An arginine on a helix near the end of the target chain marked one edge of the binding site, offering a positive charge at the tip of a long aliphatic stem. From there the site ran along the helix and across several loops and strands. The target was an Fe2OG dioxygenase domain-containing protein from the fabids, and the binder was a 68-residue helical miniprotein.

Target sequence: MSVTSVTQTVPKIPVVDFSQEDCLKPGTSSWLSVRGNVCRSLEEFGCFMAVLPNKVSPELHDSMFGTLKELFDFPIETKAQTPQEQPLIDGHVTGPFHESLATGTDSEKSQIFEHHFWANGNDQYRETADVYRKVMAELNQVVTRMVFENYNVEKYLDDHVQSTVSTLRFNKYKKPEKIETGQGLSGHTDKTFTTILHQNHVKGLEIYTKDNKWIGFDPLPSSFLFMACDGFQVWSNDRISSCKHRVNLKENEERYSFGLFSYLEGVTRAPDKLTADDHPVKYKPLHMLDYVQFYVANYRNVGVGFSVKEYCGV

Starting binder: MSWKEKAIEDARELLKEAKEKVSDEEEIDEIIDQLQHMAFSAGHIDKELYDLLYDAVLELMKLRRKRR

Structure prediction before any mutation:
């Protein structure tokens, strides 16, 4: 299927096909072709839809979302007692439109999370969640290497990977009170380095484009939305903008998603090669937890337009 | 004052403003949006603060329904 079918309407979220096995092997012609598409998409949209049909099946997709429904159907008291040991990493959040459960991705934290909900374990949950976590982690590493190659900063890749901490986060969006008006989360950027999302069939996620338009997409069982986020914007020295997005649910059905949310420990800064004379450094070093705390404490005074550029731009 | 204490104080002030003089549906909606952005970000770092911000959002949504 070609993505060139209609050019006179709204732009579409770019799609990158990871179905060829060689595209995951650095240096192959497929790798180089996919790398070009990834990097152009990130520079233009801050995101893309990754299609990985050989990594996840429709049956796995259905199993995972059946398990997510079971997870969110636990009593609120049980969900409220979800372990919360690390800022940004784990816990339970609920609001008027949205509920979230999150766990660290190492085996110990994953096992504690599973056994909190299922005292004797749940093999279906563990096995399906493990597959998705690994697929999203591999995707994140592949895309990160492609971006580092594109900017000639591969020598920093190992340190970057070692500094990455990830969360597996599950989301439920409540049915709207009125379908015609919509319901969900207003526009924002994530205060992460990257966010990778997978969702069920229920539409509602929209991306804000440079043309000042909100665009949606048709979810597919084998696709993942890859987003560059606030940390990525700082690291790239503005070569890649943080993906502004929202949830505007206009379906008479609950929406489920889950994702891999990745953060850099310590301080994020642009590599020296990205701050050359014609593109001077644009950010002071970013500590993400400090930024989140500042944002929460000062949102009233700085307003809806406040961004990482205003927080630590030069 | 800690960042958390400041956030709690700001939420209480926004709620007070909504209760005292808001006759404009648009102003209530703006305050709700501000609290939702604060809560969304706080929820990733501090559950107690998130719960307080969320309670404020719910209270304002009840006030908005009364005015309609």
């Amino acid at each position: 299927m070609s993505v060139t079918s209609v050019t006179q309407t709204v732009p579409k979220i770019p799609v990158v096909d990871f179905s060829q096995e060689d595209c995951l092997k650095p240096g192959t012609s497929s790798w180089l072709s996919v790398r070009g598409n990834v990097c152009r998409s990130l520079e233009e949209f801050g995101c893309f839809m990754a299609v990985l049909p050989n990594k996840v099946s429709p049956e796995l997709h259905d199993s995972m979302f059946g398990t997510l429904k079971e997870l969110f159907d636990f009593p609120i008291e049980t969900k409220a007692q979800t372990p919360q040991e690390q800022p940004l990493i784990d816990g339970h959040v609920t609001g008027p439109f949205h509920e979230s459960l999150a766990t660290g991705t190492d085996s110990e934290k994953s096992q504690i999370f599973e056994h909190h909900f299922w005292a004797n374990g749940n093999d279906q949950y563990r096995e399906t969640a493990d597959v998705y976590r690994k697929v999203m982690a591999e995707l994140n590493q592949v895309v990160t290497r492609m971006v580092f190659e594109n900017y000639n900063v591969e020598k920093y890749l190992d340190d970057h990977v070692q500094s990455t901490v990830s969360t597996l986060r599950f989301n439920k969006y409540k049915k709207p009170e009125k379908i015609e008006t919509g319901q969900g989360l207003s526009g924002h950027t994530d205060k992460t380095f990257t966010t990778i999302l997978h969702q069920n069939h229920v539409k509602g996620l929209e991306i804000y484009t440079k043309d000042n338009k909100w665009i949606g997409f048709d979810p597919l069982p084998s696709s993942f939305l890859f987003m560059a986020c606030d940390g990525f914007q700082v690291w790239s020295n503005d070569r890649i903008s943080s993906c502004k997005h929202r949830v505007n649910l206009k379906e008479n059905e609950e929406r489920y998603s889950f994702g891999l949310f990745s953060y850099l420990e310590g301080v994020t800064r642009a590599p020296d090669k990205l701050t050359a004379d014609d593109h001077p450094v644009k950010y002071k070093p970013l500590h993400m937890l400090d930024y989140v705390q500042f944002y929460v404490a000062n949102y009233r005074n700085v307003g809806v337009g406040f961004s990482v550029k205003e927080y630590c731009g030069v | 004052m800690s960042w958390k204490e400041k956030a709690i104080e700001d939420a209480r002030e926004l709620l007070k403003e909504a209760k005292e003089k808001v006759s404009d549906e648009e102003e209530i909606d703006e305050i709700i949006d501000q609290l939702q952005h604060m809560a969304f970000s706080a929820g990733h770092i501090d559950k107690e603060l998130y719960d307080l911000l969320y309670d404020a959002v719910l209270e304002l949504m009840k006030l908005r329904r009364k005015r309609r």

All structures and outcomes here were computed, by comparing modelled interfaces, and none was measured.

At the outset, the binder's first helix lay against that arginine, Arg300, and the neighbouring Val296 and Ala297. Its second helix crossed the site from target Ser186 and Tyr299 to Leu88, and its third covered the target segment from Val93 to Phe97. Each design carried one mutation and was compared with its parent, the best design up to that point.

## Design 1: leucine at position 13

Mutating glutamate 13 to leucine, in the binder's first helix, was predicted to be harmless but brought no gain. The glutamate had only grazed target Arg300, whereas the leucine rested against it. Binder Asp10, Leu14 and Glu17 already surrounded this arginine, so further nonpolar contact probably added little. The starting design remained the parent.

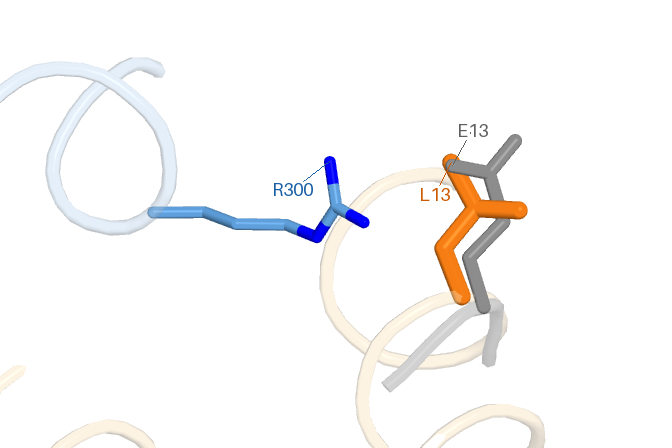
Glutamate 13 to leucine beside target Arg300, with the old side chain in gray, the new one in orange and target residues in blue. Here and below, any dashes link polar atoms that lie close in one sampled model; the text follows the consensus of the predictions, so the two can differ.

## Design 2: phenylalanine at position 47

Changing lysine 47 to phenylalanine, in the third helix, gave a poorer predicted binder. The lysine had been on the fringe of the interface, brushing target Ala80, Gln84 and His92. The phenylalanine made fuller contact with Gln84, but a polar amide may have been poor compensation for placing a hydrophobic ring at a site so open to water. Lysine was kept.

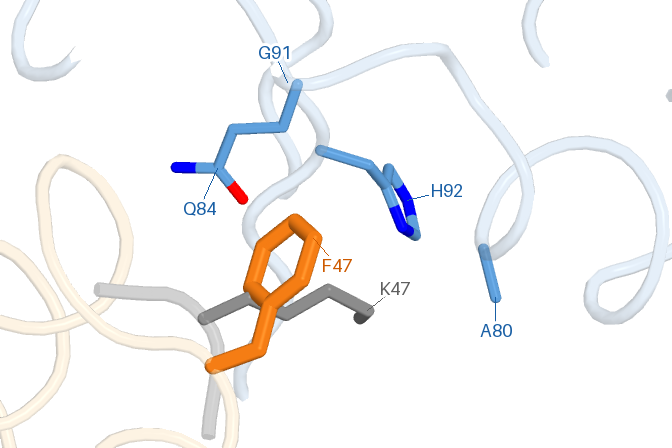
Lysine 47 to phenylalanine, with target Ala80, Gln84, Gly91 and His92.

## Design 3: proline at position 10

With aspartate 10 changed to proline, the modelled interface deteriorated. The aspartate had lain against target Arg300, while the proline scarcely reached it or Ala297. One turn away, binder Lys6 lost its hold on Ala297, including a hydrogen bond to the backbone, although Ala7 gained contact there. Proline lacks the amide hydrogen that a helix needs, so the mutation probably disturbed the first helix as well as removing a negative charge beside the arginine. It was discarded.

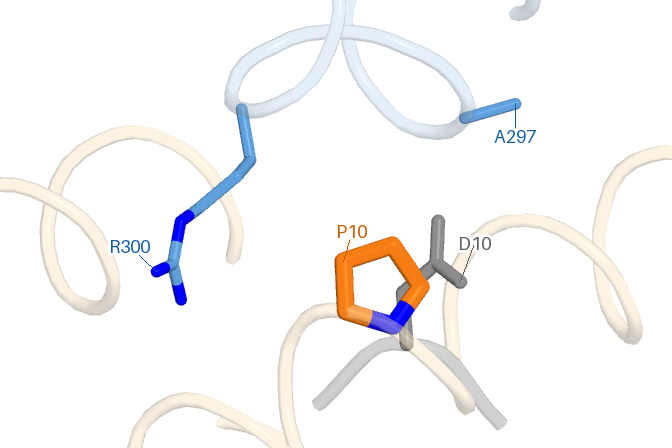
Aspartate 10 to proline, with target Ala297 and Arg300.

## Design 4: glutamine at position 13

Glutamate 13 to glutamine left predicted affinity essentially unchanged. Like leucine, the glutamine made closer contact with target Arg300 than the glutamate had. Acidic, neutral polar and hydrophobic side chains thus fared alike, suggesting that this position contributed little. The parent stayed as it was.

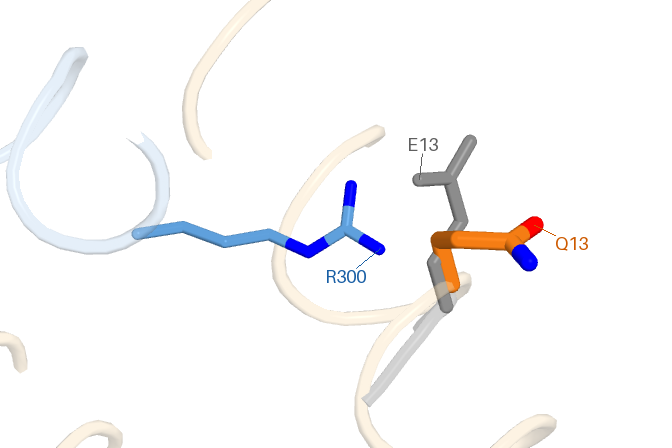
Glutamate 13 to glutamine beside target Arg300.

## Design 5: tryptophan at position 44

Histidine 44 to tryptophan, in the second helix, was predicted to improve binding. The histidine had touched target Leu88 and Arg169, formed a hydrogen bond with the arginine, and linked its own backbone to that of Leu88. The tryptophan preserved both kinds of interaction with Leu88 and exchanged Arg169 for Thr167 and Phe261. Nearby, binder Ser41 gained a hydrogen bond to target Lys191.

A more hydrophobic side chain plausibly suited the surroundings of Leu88, and the bond to Arg169 was evidently dispensable. This design became the parent.

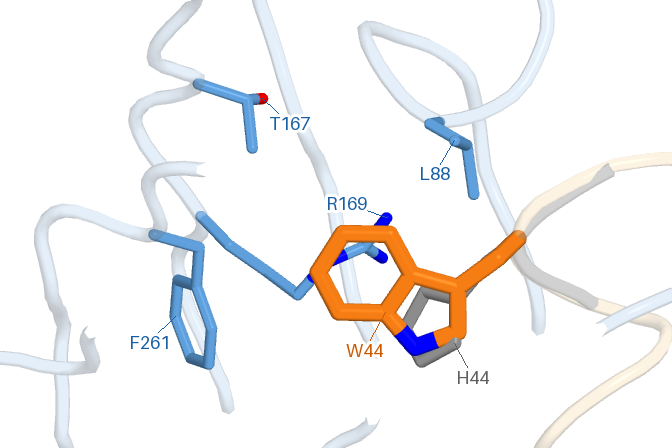
Histidine 44 to tryptophan, with target Leu88, Thr167, Arg169 and Phe261.

## Design 6: tyrosine at position 40

Predicted affinity increased when phenylalanine 40, a turn earlier in the same helix, was changed to tyrosine. The phenylalanine had leaned on target Leu185. The tyrosine kept that contact, reached His188 and formed a hydrogen bond with Asp190. Binder His37 also gained a hydrogen bond to target Tyr295, and binder Arg64 one to the backbone of Thr181, while binder Gln36 lost touch with Phe97.

The added hydroxyl seemed to suit a region where polar and nonpolar groups mingled, though the gain could not be assigned to any single bond. Tyr40 was carried forward with Trp44.

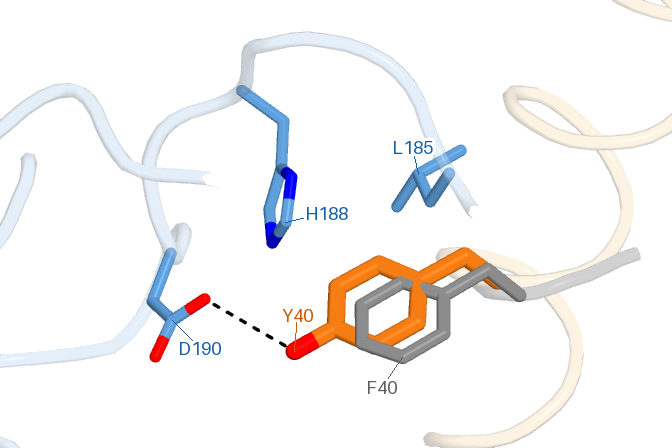
Phenylalanine 40 to tyrosine, with target Leu185, His188 and Asp190.

## Design 7: proline at position 33

Aspartate 33 to proline, earlier in the second helix, was predicted to be harmful. The aspartate had formed a hydrogen bond with target Ser186. The proline still made one through its backbone, but the binder shifted on the target. In the first helix, Leu14 moved from target Arg300 to Tyr299, Ala7 moved from Val296 to Ala297, and Lys6 lost its packing against Ala297. A local change in helix geometry may therefore have been felt across the interface. Aspartate was retained.

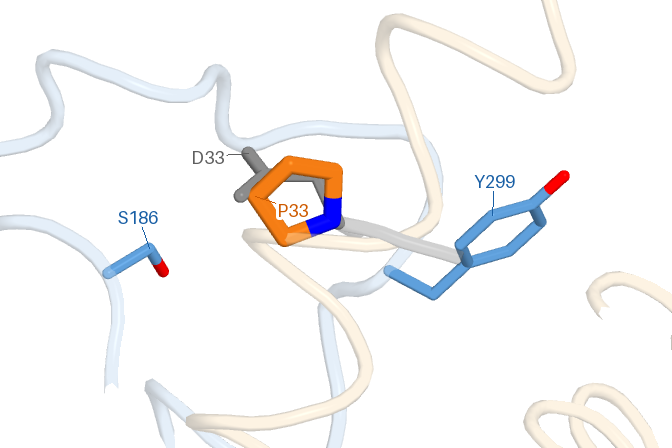
Aspartate 33 to proline, with target Ser186 and Tyr299.

## Design 8: leucine at position 54

Replacing tyrosine 54 with leucine, in the third helix, decreased predicted affinity. The tyrosine had covered target Gly95 and Pro96, whereas the leucine met only Thr94. Glycine leaves the backbone exposed and proline presents a ring, together making a good seat for a flat aromatic group, which a branched side chain probably could not match.

The second helix gained some contacts, but binder Tyr40 lost target His188 and Asp190, and binder His37 lost its bond to Tyr295. The parent was unchanged.

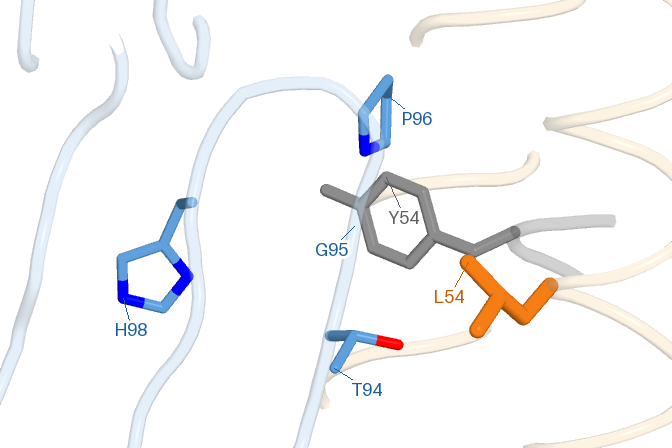
Tyrosine 54 to leucine, with target Thr94, Gly95, Pro96 and His98.

## Design 9: isoleucine at position 38

The mutation of methionine 38 to isoleucine was predicted to impair binding. From the second helix, the methionine had touched target Tyr299, and the isoleucine touched Tyr295 and Val296 as well. However, the adjacent binder His37 lost its hydrogen bond to Tyr295. A rigid, beta-branched residue may have fitted less comfortably than flexible methionine, so that wider contact did not mean a better fit. Methionine stayed.

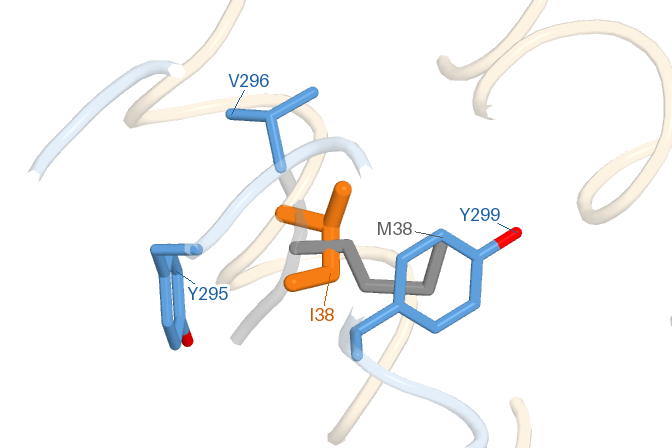
Methionine 38 to isoleucine, with target Tyr295, Val296 and Tyr299.

## Design 10: arginine at position 54

The modelled interface deteriorated on changing tyrosine 54 to arginine. The new side chain abandoned target Gly95 and Pro96 and only skimmed Ala80, and the whole binder shifted. As with leucine, binder His37 lost its bond to Tyr295, and Tyr40 parted from His188 and Asp190. Similar losses from such different replacements suggested that the aromatic ring at position 54 helped hold the neighbouring helix in place. Tyrosine was kept.

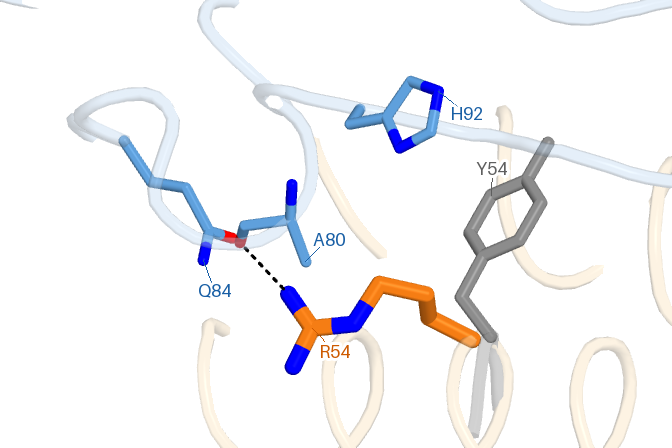
Tyrosine 54 to arginine, with the parent laid onto the new pose, near target Ala80, Gln84 and His92.

## Design 11: valine at position 44

Tryptophan 44 to valine produced a better predicted binder. In the parent, the tryptophan had been in contact with target Leu88, Thr192 and Phe261. The valine touched only Leu88, but restored the backbone hydrogen bond to it, which had lapsed in the parent. Binder Ile45 regained contact with target Leu289, and binder Tyr50 a hydrogen bond to the backbone of Thr94.

Binder Tyr40 gave up His188 and Asp190, lying instead among Val93, His98 and Leu185, and binder Arg64 lost a salt bridge to Glu180. Taken with the earlier gain over histidine, this suggested that position 44 favored hydrophobic character without needing bulk, and that a compact residue let its neighbours settle. The design with Tyr40 and Val44 became the parent.

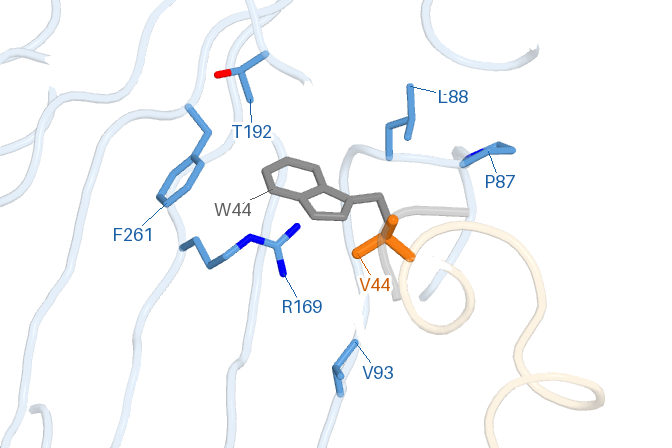
Tryptophan 44 to valine, with target Pro87, Leu88, Val93, Arg169, Thr192 and Phe261.

## Design 12: leucine at position 40

Changing tyrosine 40 to leucine sharply decreased predicted affinity. The tyrosine had spanned target Val93, His98 and Leu185, of which the leucine reached only Leu185, and binder His37 lost its bond to Tyr295. Phenylalanine had also touched only Leu185 and had also fared worse than tyrosine. The position thus appeared to reward the reach of a hydroxyl-bearing ring, even without a bond to Asp190. Tyr40 remained.

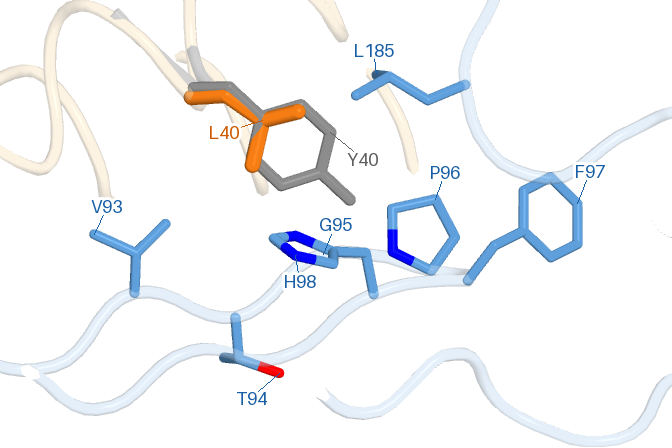
Tyrosine 40 to leucine, with target Val93 through His98 and Leu185.

## Design 13: leucine at position 47

Lysine 47 to leucine gave a much poorer predicted binder. Like phenylalanine before it, the leucine pressed against target Gln84, which the lysine had hardly touched. Binder Arg65 gained a salt bridge to Glu177, but binder Asp10 lost the one it had by now formed with Arg300, His37 lost its bond to Tyr295, and Ile45 left Leu289. This edge again seemed to disfavor a hydrophobic residue, although the local contacts did not explain so large an effect. The mutation was dropped.

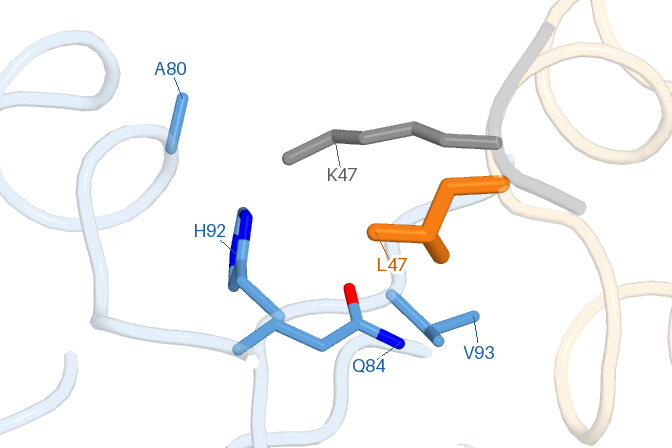
Lysine 47 to leucine, with target Ala80, Gln84, His92 and Val93.

## Design 14: glutamate at position 41

Serine 41 to glutamate, in the second helix, was predicted to be very harmful. The serine had sat against target Tyr295 and formed a hydrogen bond with Lys191. The glutamate kept the Tyr295 contact and made a salt bridge with the lysine, but binder His37 lost its bond to Tyr295 and Asp10 its salt bridge to Arg300. The likely cause was a long, charged side chain in a space that suited a small one, at a cost that charge pairing did not repay. Serine was retained.

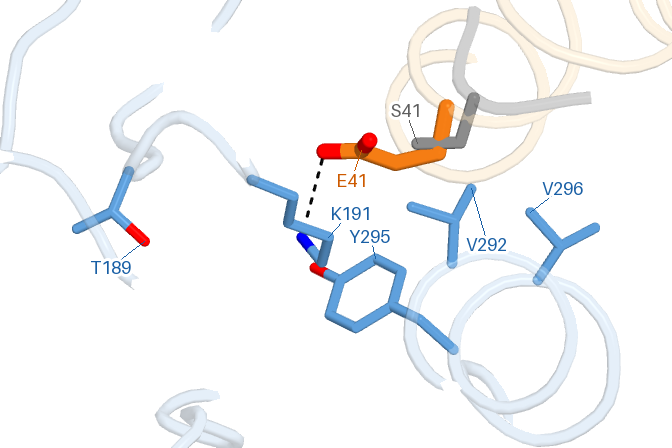
Serine 41 to glutamate, with target Thr189, Lys191, Val292, Tyr295 and Val296.

## Design 15: tyrosine at position 6

When lysine 6 was changed to tyrosine, the modelled interface deteriorated greatly. The lysine had lain along target Ala297 and donated a hydrogen bond to its backbone, whereas the tyrosine made only glancing contact. The links from binder Asp10 to Arg300, His37 to Tyr295 and Ser41 to Lys191 also disappeared. A flexible amine reaching a carbonyl near the end of the target helix may have anchored the binder in a way the stiff ring could not. The parent was kept.

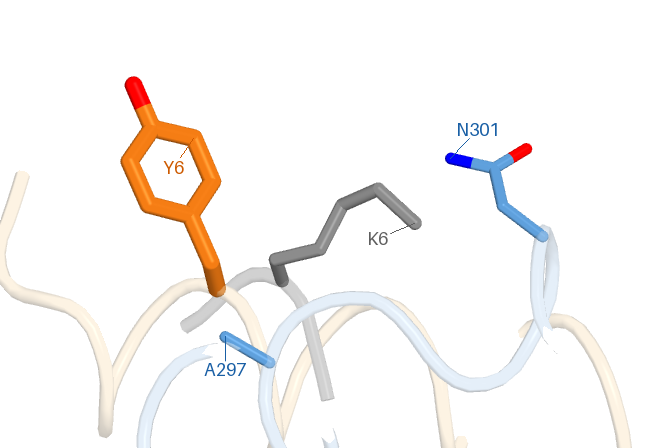
Lysine 6 to tyrosine, with target Ala297 and Asn301.

## Design 16: arginine at position 41

Serine 41 to arginine was predicted to impair binding severely. The serine had fitted beside target Lys191 and Tyr295, but the variant could not be placed reliably on the target, so its contacts were unknown. Because both charges fared badly here, size was the likeliest shared problem, perhaps compounded by repulsion from Lys191. Serine stayed.

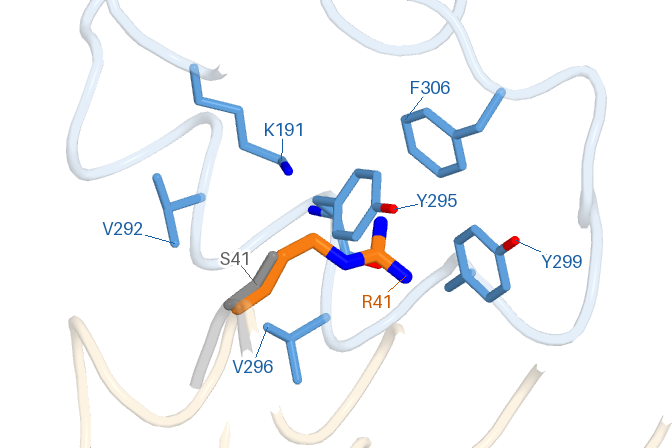
Serine 41 to arginine, with the variant laid onto the parent's pose among target Lys191, Val292, Tyr295, Val296, Tyr299 and Phe306.

## The resulting binder

The best overall was design 11, which differed from the start by phenylalanine 40 to tyrosine and histidine 44 to valine. It was a far better predicted binder than the starting design, and its interface was modelled with confidence.

Final binder: MSWKEKAIEDARELLKEAKEKVSDEEEIDEIIDQLQHMAYSAGVIDKELYDLLYDAVLELMKLRRKRR

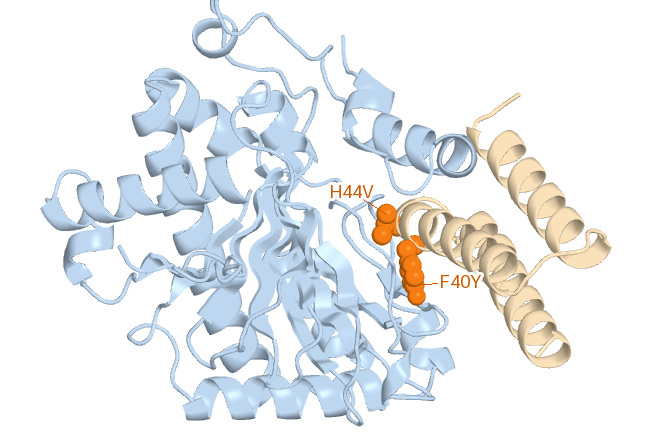
The whole final complex, with the target in pale blue, the binder in pale orange and the side chains that differ from the start as orange spheres.

## What the predictions favored

The binder's second helix carried the centre of the interface. There the predictions favored tyrosine at position 40, spanning target Val93, His98 and Leu185; small, polar serine at 41, beside Lys191 and Tyr295; and a compact hydrophobic residue at 44, with its backbone bonded to Leu88. Flexible methionine was preferred to isoleucine at 38, against Tyr299. The bond from binder His37 to target Tyr295 vanished in many poorer designs, though His37 itself was never varied. Nor were binder Ile45, in the hydrophobic patch around Leu88, Leu289 and Val292, or Tyr50, bonded to the backbone of Thr94 and Gly95.

On the flanks, the predictions favored an aromatic ring at 54 over target Gly95 and Pro96, lysine at 6 to reach the backbone of Ala297, and aspartates at 10 and 33 facing Arg300 and Ser186. Position 13 tolerated both alternatives tried. The changes to avoid were proline at 10 or 33, long charged side chains at 41, hydrophobic residues at 47, tyrosine at 6, and loss of the ring at 40 or 54. An added local contact was a poor guide when it came at the expense of the hydrogen bonds around it.